The target was the tRNA(fMet)-specific endonuclease VapC from the Bacteroidota/Chlorobiota group, possibly a single domain of it: MNRSLIDTDILSYFFKGIPSVGSGFQKYLKEYNQIEISIISVYEIRSGLFAKGALKQLAEFERFLLGCNVIPLSDQSVQISAEIYGKLKKEGQRLDDIDLLVAGIALENGFSLVTNNLKHFSRIPGLSVENWNS

The starting binder was a nanobody (VHH) of 122 residues: DVQLVESGGGSVQAGGSLRLSCAASGRTESILFMAWFRQAPGKEREFVVAIFLSAGMKSYADSVKGRFTISVDNAKDTVYLQMNSLKPEDTAVYYCAAMAVTEDNGRIYMYWGLGTQVTVSS

The two are predicted to dock like this:
């Protein structure tokens, strides 16, 4: 397995107990023993849990975050994301701003991206993509 | 540190039942979830079932749904796997696993038991 950034949908599946995702985390932690997630994924999960009023799940997520390396959105990540935006637009393609920023973070840090949204991210040059929800 | 000890393995005829136990000790308050995995000879280790201790969510592999039930004691340091309607295909070494966050260095670890053998005869 490659050193990876874990996308929001995979984290959500993990907390829902999706078996293939659980197996993916097991294999990854055996090799690297550290989880990298973006600050963007932290925002997306927190905001979703606040919207549901899911206080027990929020507390569980916050304990999980204590064990994660949360990767910030840096000026270099923003530069990379902006360059990808420009390239895709010239090719007549669209990708949501959130997805572009996540990709920029992964690329800046030399991470593969683990996501269930292969269709969107496979268009990004230089980004290796994996899906643990098979 | 977390330590996991499995028990309850053995041999049964097809259609029979077994109950596995996994006792966690050490810093059990740091455990996020506990799971059972299994490994048949010549195959990769595969997921069987997990329980998230805080929210109580449970997830089962499709191959065991309706036959296997996971539960946890009130202290949330022992999990049980009730295995009913056992098939020869369920023959494997069953491993207890726990994912925990250590407060010392803030890292996530997967802890494993040594495994318990389950053998189902046709």
């Amino acid at each position: 397995m490659n050193r990876s950034l874990i996308d929001t949908d995979i984290l959500s599946y993990f907390f829902k107990g999706i078996p293939s995702v659980g197996s993916g985390f097991q294999k990854y932690l055996k090799e690297y023993n550290q989880i990298e997630i973006s600050i963007i994924s932290v925002y997306e999960i927190r905001s979703g849990l606040f919207a549901k009023g899911a206080l027990k799940q929020l507390a569980e997520f916050e304990r999980f975050l204590l064990g994660c390396n949360v990767i910030p959105l840096s000026d270099q990540s923003v530069q990379i994301s902006a360059e990808i935006y420009g390239k895709l637009k010239k090719e007549g393609q669209r990708l949501d701003d959130i997805d572009l920023l996540v990709a920029g973070i992964a690329l800046e840090n030399g991470f593969s991206l683990v996501t269930n949204n292969l269709k969107h991210f496979s268009r990004i040059p230089g980004l290796s993509v994996e899906n643990w929800n098979s | 540190d977390v330590q996991l000890v499995e028990s309850g393995g053995g041999s049964v005829q097809a259609g029979g039942s077994l109950r596995l136990s996994c006792a966690a000790s050490g810093r059990t308050e740091s455990i996020l979830f506990m799971a059972w995995f299994r490994q048949a000879p010549g195959k990769e280790r595969e997921f069987v079932v997990a329980i998230f201790l805080s929210a109580g969510m449970k997830s089962y592999a499709d191959s065991v749904k309706g036959r296997f039930t996971i539960s946890v004691d009130n202290a949330k340091d022992t999990v049980y796997l009730q295995m009913n309607s056992l098939k020869p295909e369920d023959t494997a070494v069953y491993y207890c696993a726990a994912m925990a966050v250590t407060e010392d260095n803030g890292r996530i670890y997967m802890y494993w038991g040594l495994g318990t053998q389950v053998t189902v005869s046709s």

The site examined here was largely helical. One stretch of the target ran from F14 to L29, another from K56 to G67, and the loop residues N33, Q34 and C68 and the strand residue I35 completed it. Positions are numbered sequentially along each chain, not by an antibody scheme. All structures and binding effects described here were inferred by computation, not observed in experiments. Each round made one or more swaps in the template, the best design so far, and was judged against it.

Round 1 made S59D in CDR2. The starting nanobody had no reliably modelled position on the target, so S59 had no known partner. The swap was expected to hurt. The placement remained uncertain, leaving no contacts to explain the result, and the template was kept.

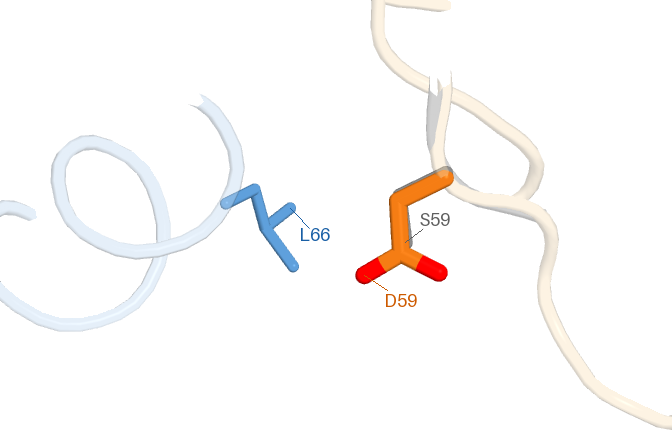
S59D near target L66, with the old binder laid onto the new pose and, as in all close-ups, the old side chain gray, the new one orange and target residues blue. Each close-up shows one of several predicted models, with close polar atoms joined by dashes; a bond that most other predictions lack is treated as absent in the text.

Round 2 tried I108F in CDR3, where the isoleucine likewise had no dependable contacts. The modelled interaction got stronger. The binder now took a defined position, with F108 resting against target L29, I35, F64, G67 and C68 and its backbone hydrogen bonded to that of N33. The larger, flat ring probably filled this hydrophobic patch well enough to anchor the loop. I108F entered the template.

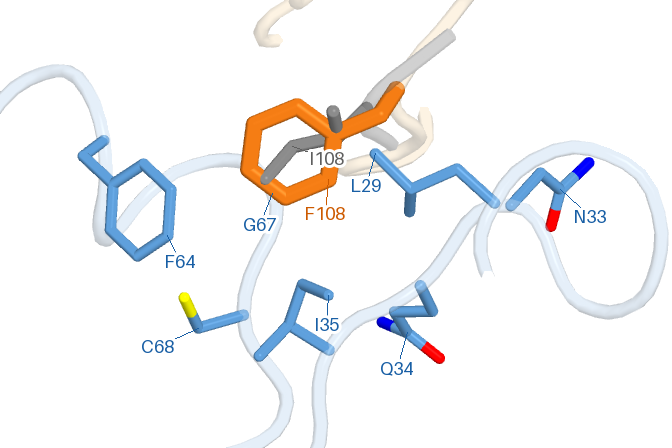
I108F with target L29, N33, I35, F64, G67 and C68.

In round 3 the swap was G106K, at a CDR3 glycine whose backbone hydrogen bonded to target Q34. The result was a predicted loss. The binder could no longer be placed reliably, so the cause was unclear, although a loop can be sensitive to losing glycine's flexibility. G106 stayed.

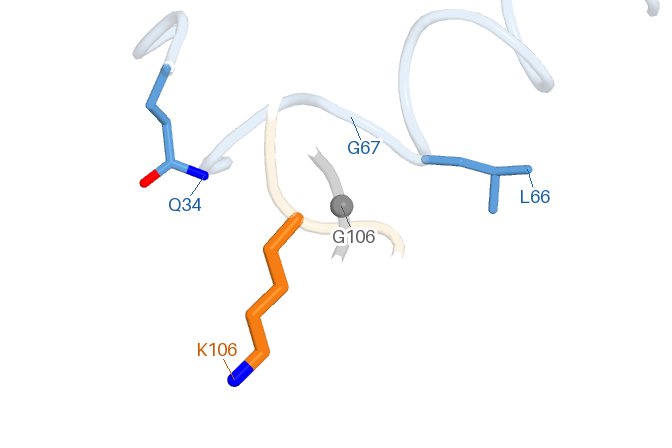
G106K with target Q34, L66 and G67.

Round 4 introduced E103P in CDR3, replacing a glutamate that lay against target L66. The modelled interaction was essentially unchanged. The proline made no consistent contact with the target, suggesting that the glutamate's contact had been worth little. The swap was not adopted.

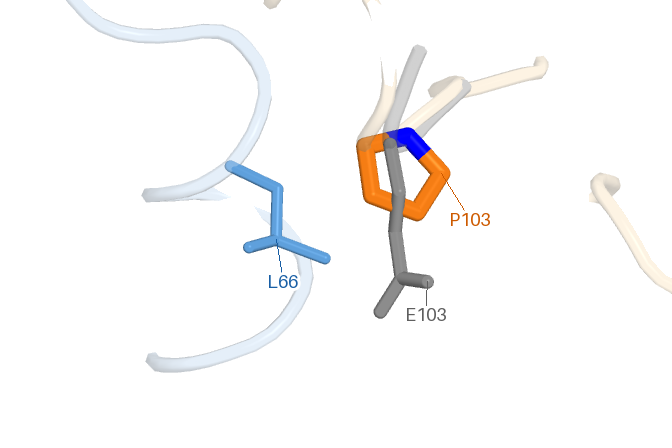
E103P with target L66.

Round 5 returned to the glycine bonded to target Q34, with G106I. The modelled interaction got much weaker, and again no trustworthy placement emerged. Isoleucine branches close to the backbone and restricts it more than lysine does, which may explain the greater cost in this template. It was discarded.

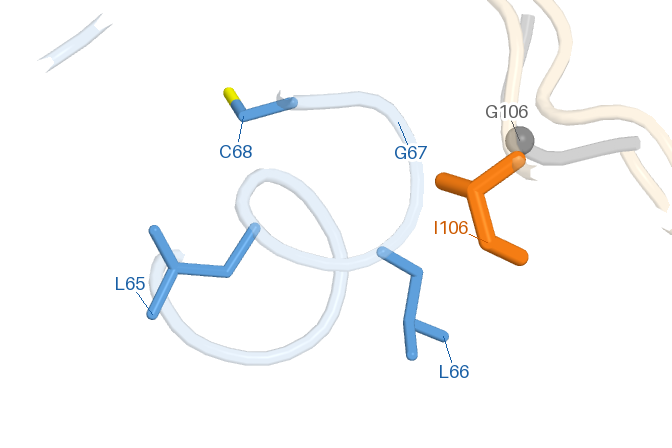
G106I with target L65, L66, G67 and C68.

Round 6 combined F33Q in CDR1 with S54E in CDR2. F33 had leaned on target F14, and S54 had formed a backbone hydrogen bond to target E60. The pair brought a predicted gain. Q33 only grazed F14, which binder M99 now contacted, while E54 lay along target A59 and E60. The methionine may have taken over from the lost ring, and the longer glutamate may have added contact surface, but neither swap was tested alone. Both were carried forward.

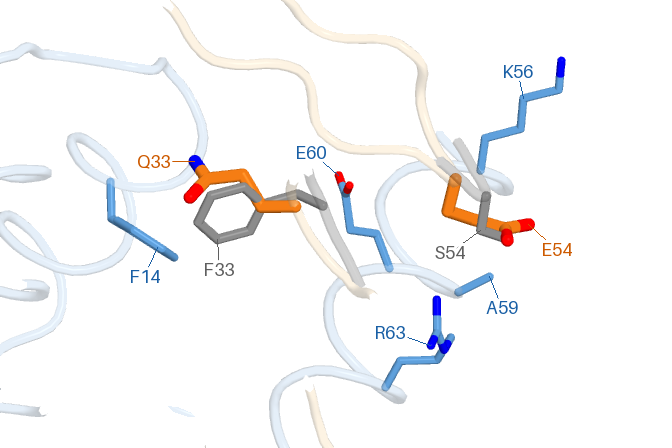
S54E and F33Q with target F14, K56, A59, E60 and R63.

Round 7 tested L32F in CDR1, where the leucine touched target R63 and F64. The swap was expected neither to help nor to hurt. The ring met F14 and F64 but gave up R63, apparently an even trade, and the template stayed as it was.

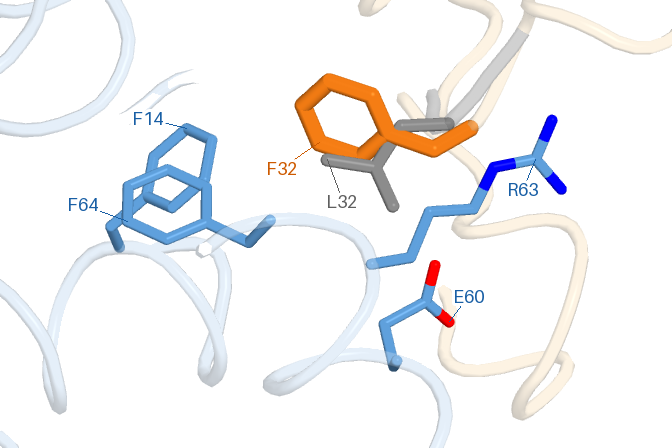
L32F with target F14, E60, R63 and F64.

Round 8 paired L32F with G106K, starting again from a leucine against target R63 and F64 and a glycine bonded to Q34. The modelled interaction got stronger. F32 now reached F14, F15, R63 and F64, and K106 preserved the backbone bond to Q34. The framework also engaged: binder F37 met target G22, F47 met G17, and E44 formed a salt bridge with K27. Binder S30, A55 and S59 lost contacts with R63, Q57 and G17, respectively.

A small reseating of the binder may have let the new ring fit among the target's aromatic residues. Since L32F alone had been neutral and G106K unfavorable in an earlier template, the predicted benefit seemed to depend on context. Both swaps joined the template.

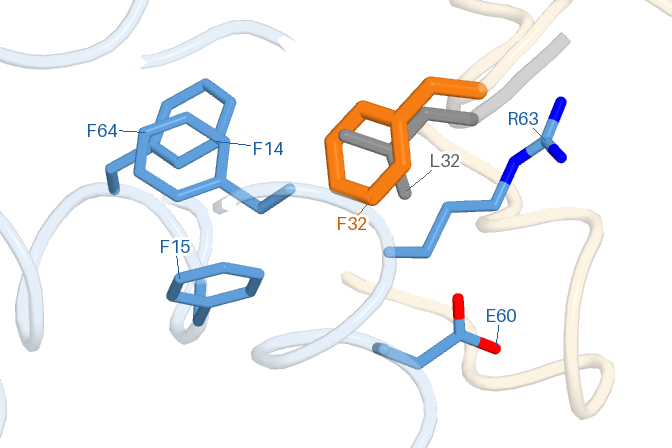
L32F with target F14, F15, E60, R63 and F64.

Round 9 made F52L and A55T in CDR2. F52 had touched target F14, F15 and E60, while A55 sat against K56 and E60 with a backbone hydrogen bond to E60. A large predicted loss followed. L52 no longer reached F14, and T55 added Q57 and still bonded to E60. New contacts appeared elsewhere, but those of framework F37, E44 and F47 with G22, K27 and G17 disappeared. Either the missing ring or the bulkier threonine could have been responsible, and neither was kept.

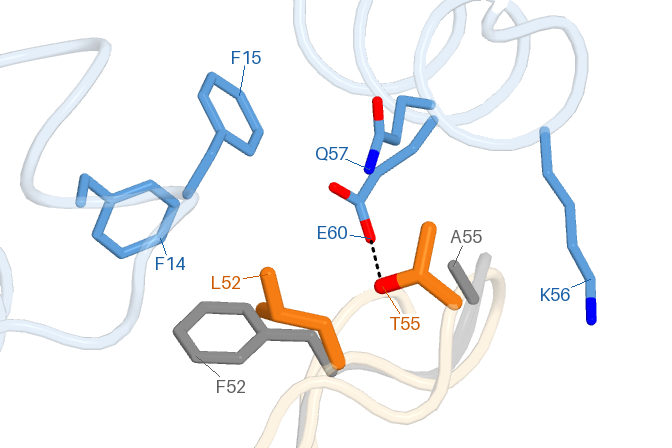
A55T and F52L with target F14, F15, K56, Q57 and E60, the old binder laid onto the new pose.

Round 10 examined R107A in CDR3. The arginine touched and hydrogen bonded to target N33, and lay near the like charge of target R3. The swap was expected to hurt badly. A107 still touched N33 and gained a backbone bond to G67, but the hydrogen bond to N33 was gone, as were the contacts of binder F32, F37 and E44 with F15, G22 and K27. The arginine's help in positioning the binder probably outweighed any repulsion, and it was retained.

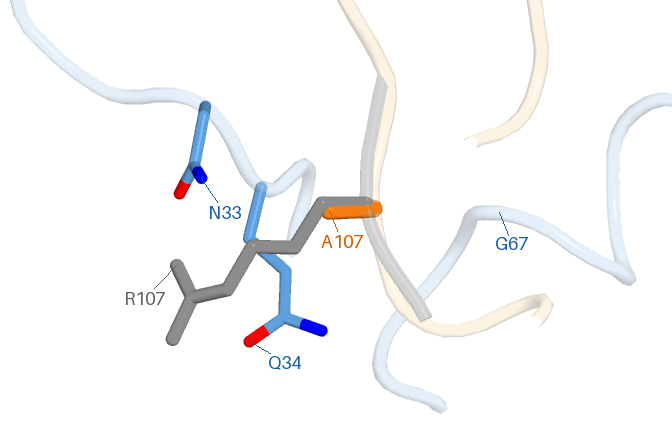
R107A with target N33, Q34 and G67.

Round 11 tried M110L at a CDR3 methionine resting on target L29. The modelled interaction became far weaker. The leucine touched Q26 instead, and despite some new contacts, binder F37, G56 and M57 lost theirs with G22, E60 and K56. A shorter, branched side chain may have been unable to reach L29 in the same binding position. M110 remained.

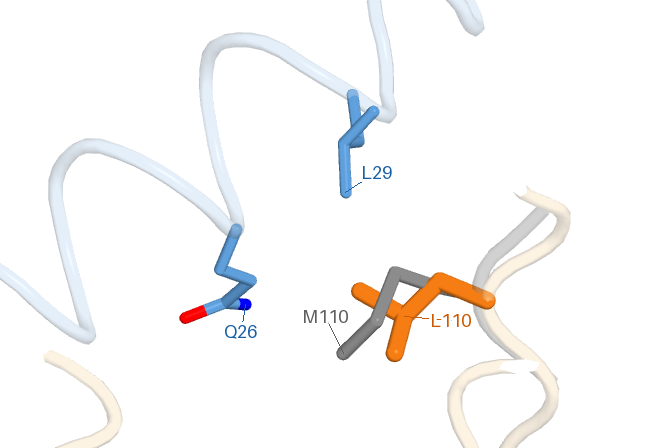
M110L with target Q26 and L29.

In round 12, A55T was combined with R107A, altering the alanine against target K56 and E60 and the arginine bonded to N33. The predicted loss was large. The binder shifted, neither new residue held a stable target contact, and binder F32, F37 and E44 parted from R63, G22 and K27. Disturbing two separate parts of the interface may have left too little to hold the arrangement. The pair was dropped.

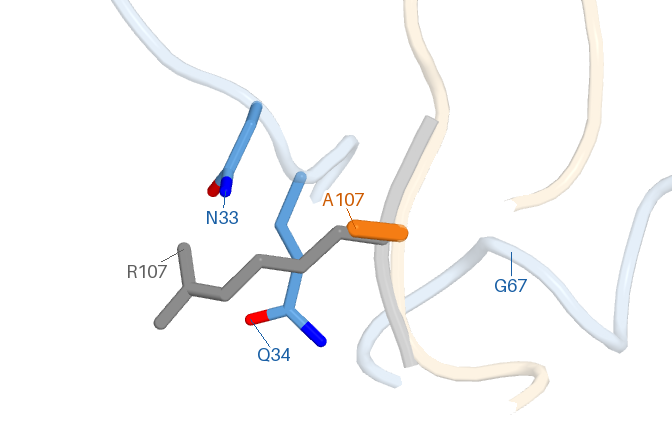
R107A with target N33, Q34 and G67.

Round 13 tested A55T alone, at the alanine that touched target K56 and E60 and bonded to E60 through its backbone. This was expected to hurt greatly. T55 touched K56, Q57 and E60 and hydrogen bonded to E60, and binder S59 and V101 gained contacts. However, F32 lost F15 and R63, and F37 lost G22. The extra bulk probably nudged the binder out of its better seating. The template was unchanged, and since threonine sufficed for a large predicted loss, the part played by F52L in round 9 remained unknown.

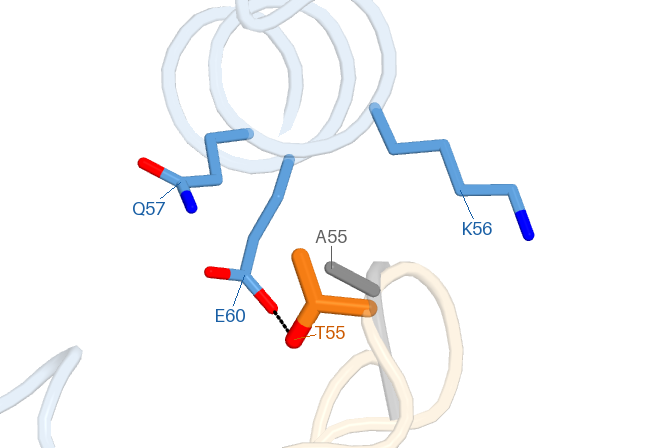
A55T with target K56, Q57 and E60, the old binder laid onto the new pose.

Round 14 brought together M57N in CDR2 and R107S. M57 had stretched across target K56, Q57 and E60, and R107 had bonded to N33. The modelled interaction weakened sharply. N57 traded those contacts for a hydrogen bond to the backbone of F15, while S107 behaved much like the earlier alanine, touching N33 and bonding to the G67 backbone. Binder F32 again lost F15 and R63, and F37 lost G22. Shortening the arginine could have been enough, so the cost of M57N was unresolved. Neither swap was retained.

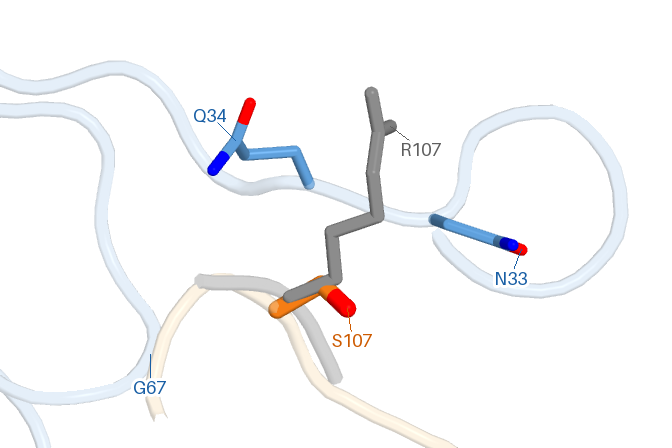
R107S with target N33, Q34 and G67.

Round 15 made V101I in CDR3, where the valine only brushed target L66 and G67. The swap was expected to help. I101 settled against R63 and L66, and binder S59 gained a contact with K16. The added carbon probably closed a gap to the leucine and the nonpolar stem of the arginine. V101I was taken into the template.

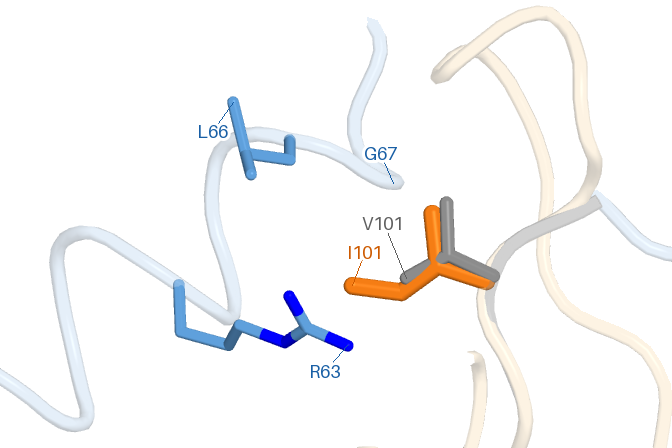
V101I with target R63, L66 and G67.

Round 16 applied A55T to this template, in which A55 still lay against target K56 and E60 with its backbone bond. The outcome was a predicted loss. T55 again added Q57 and bonded to E60, and new contacts formed elsewhere, but binder E54 lost R63 and its backbone bond to E60, and F47 left G17. Crowding was again a plausible cause, and alanine stayed.

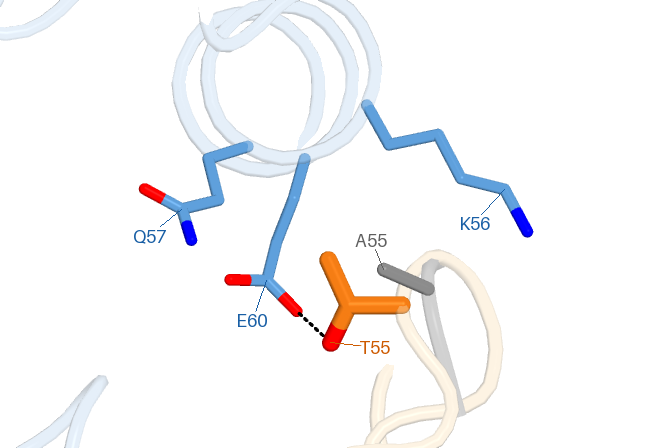
A55T with target K56, Q57 and E60, the old binder laid onto the new pose.

The best design was therefore that of round 15, carrying L32F, F33Q, S54E, V101I, G106K and I108F. Its modelled interaction was far stronger than that of the start, and its interface was predicted with confidence.

Its sequence was: DVQLVESGGGSVQAGGSLRLSCAASGRTESIFQMAWFRQAPGKEREFVVAIFLEAGMKSYADSVKGRFTISVDNAKDTVYLQMNSLKPEDTAVYYCAAMAITEDNKRFYMYWGLGTQVTVSS

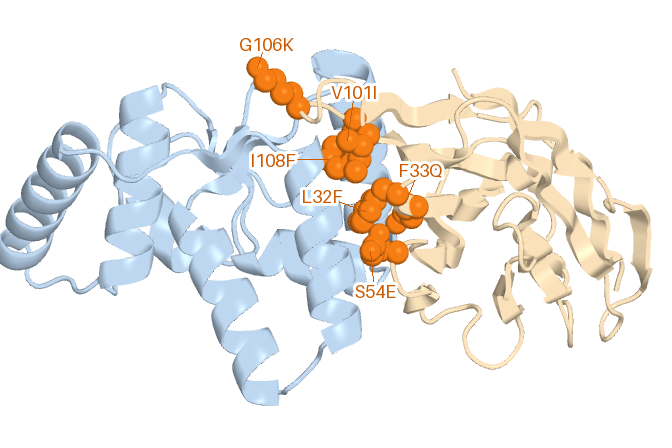
The whole final complex, with the target pale blue, the binder pale orange and the side chains that differ from the start as orange spheres.

The predictions favored a binder that covered the target's hydrophobic surface with well-fitted nonpolar side chains. They supported phenylalanine at binder position 108 against target L29, I35 and F64, isoleucine at 101 against R63 and L66, and methionine at 110 against L29. Binder F32, F52 and M99 gathered around target F14, although F32 was favored only together with K106, and Q33 and E54 only as a pair. At the edges, the models preferred a small alanine at 55 beside target E60 and a long, hydrogen-bonding arginine at 107 beside N33, with framework F37, F47 and E44 meeting target G22, G17 and K27.

The predictions argued against threonine at 55, a short side chain at 107, leucine at 110 and, in the early designs where they were tried, isoleucine at 106 and aspartate at 59. Above all, they favored preserving the fit of the whole interface, since a new local contact often came with a predicted loss when F32 or the framework gave up contacts elsewhere.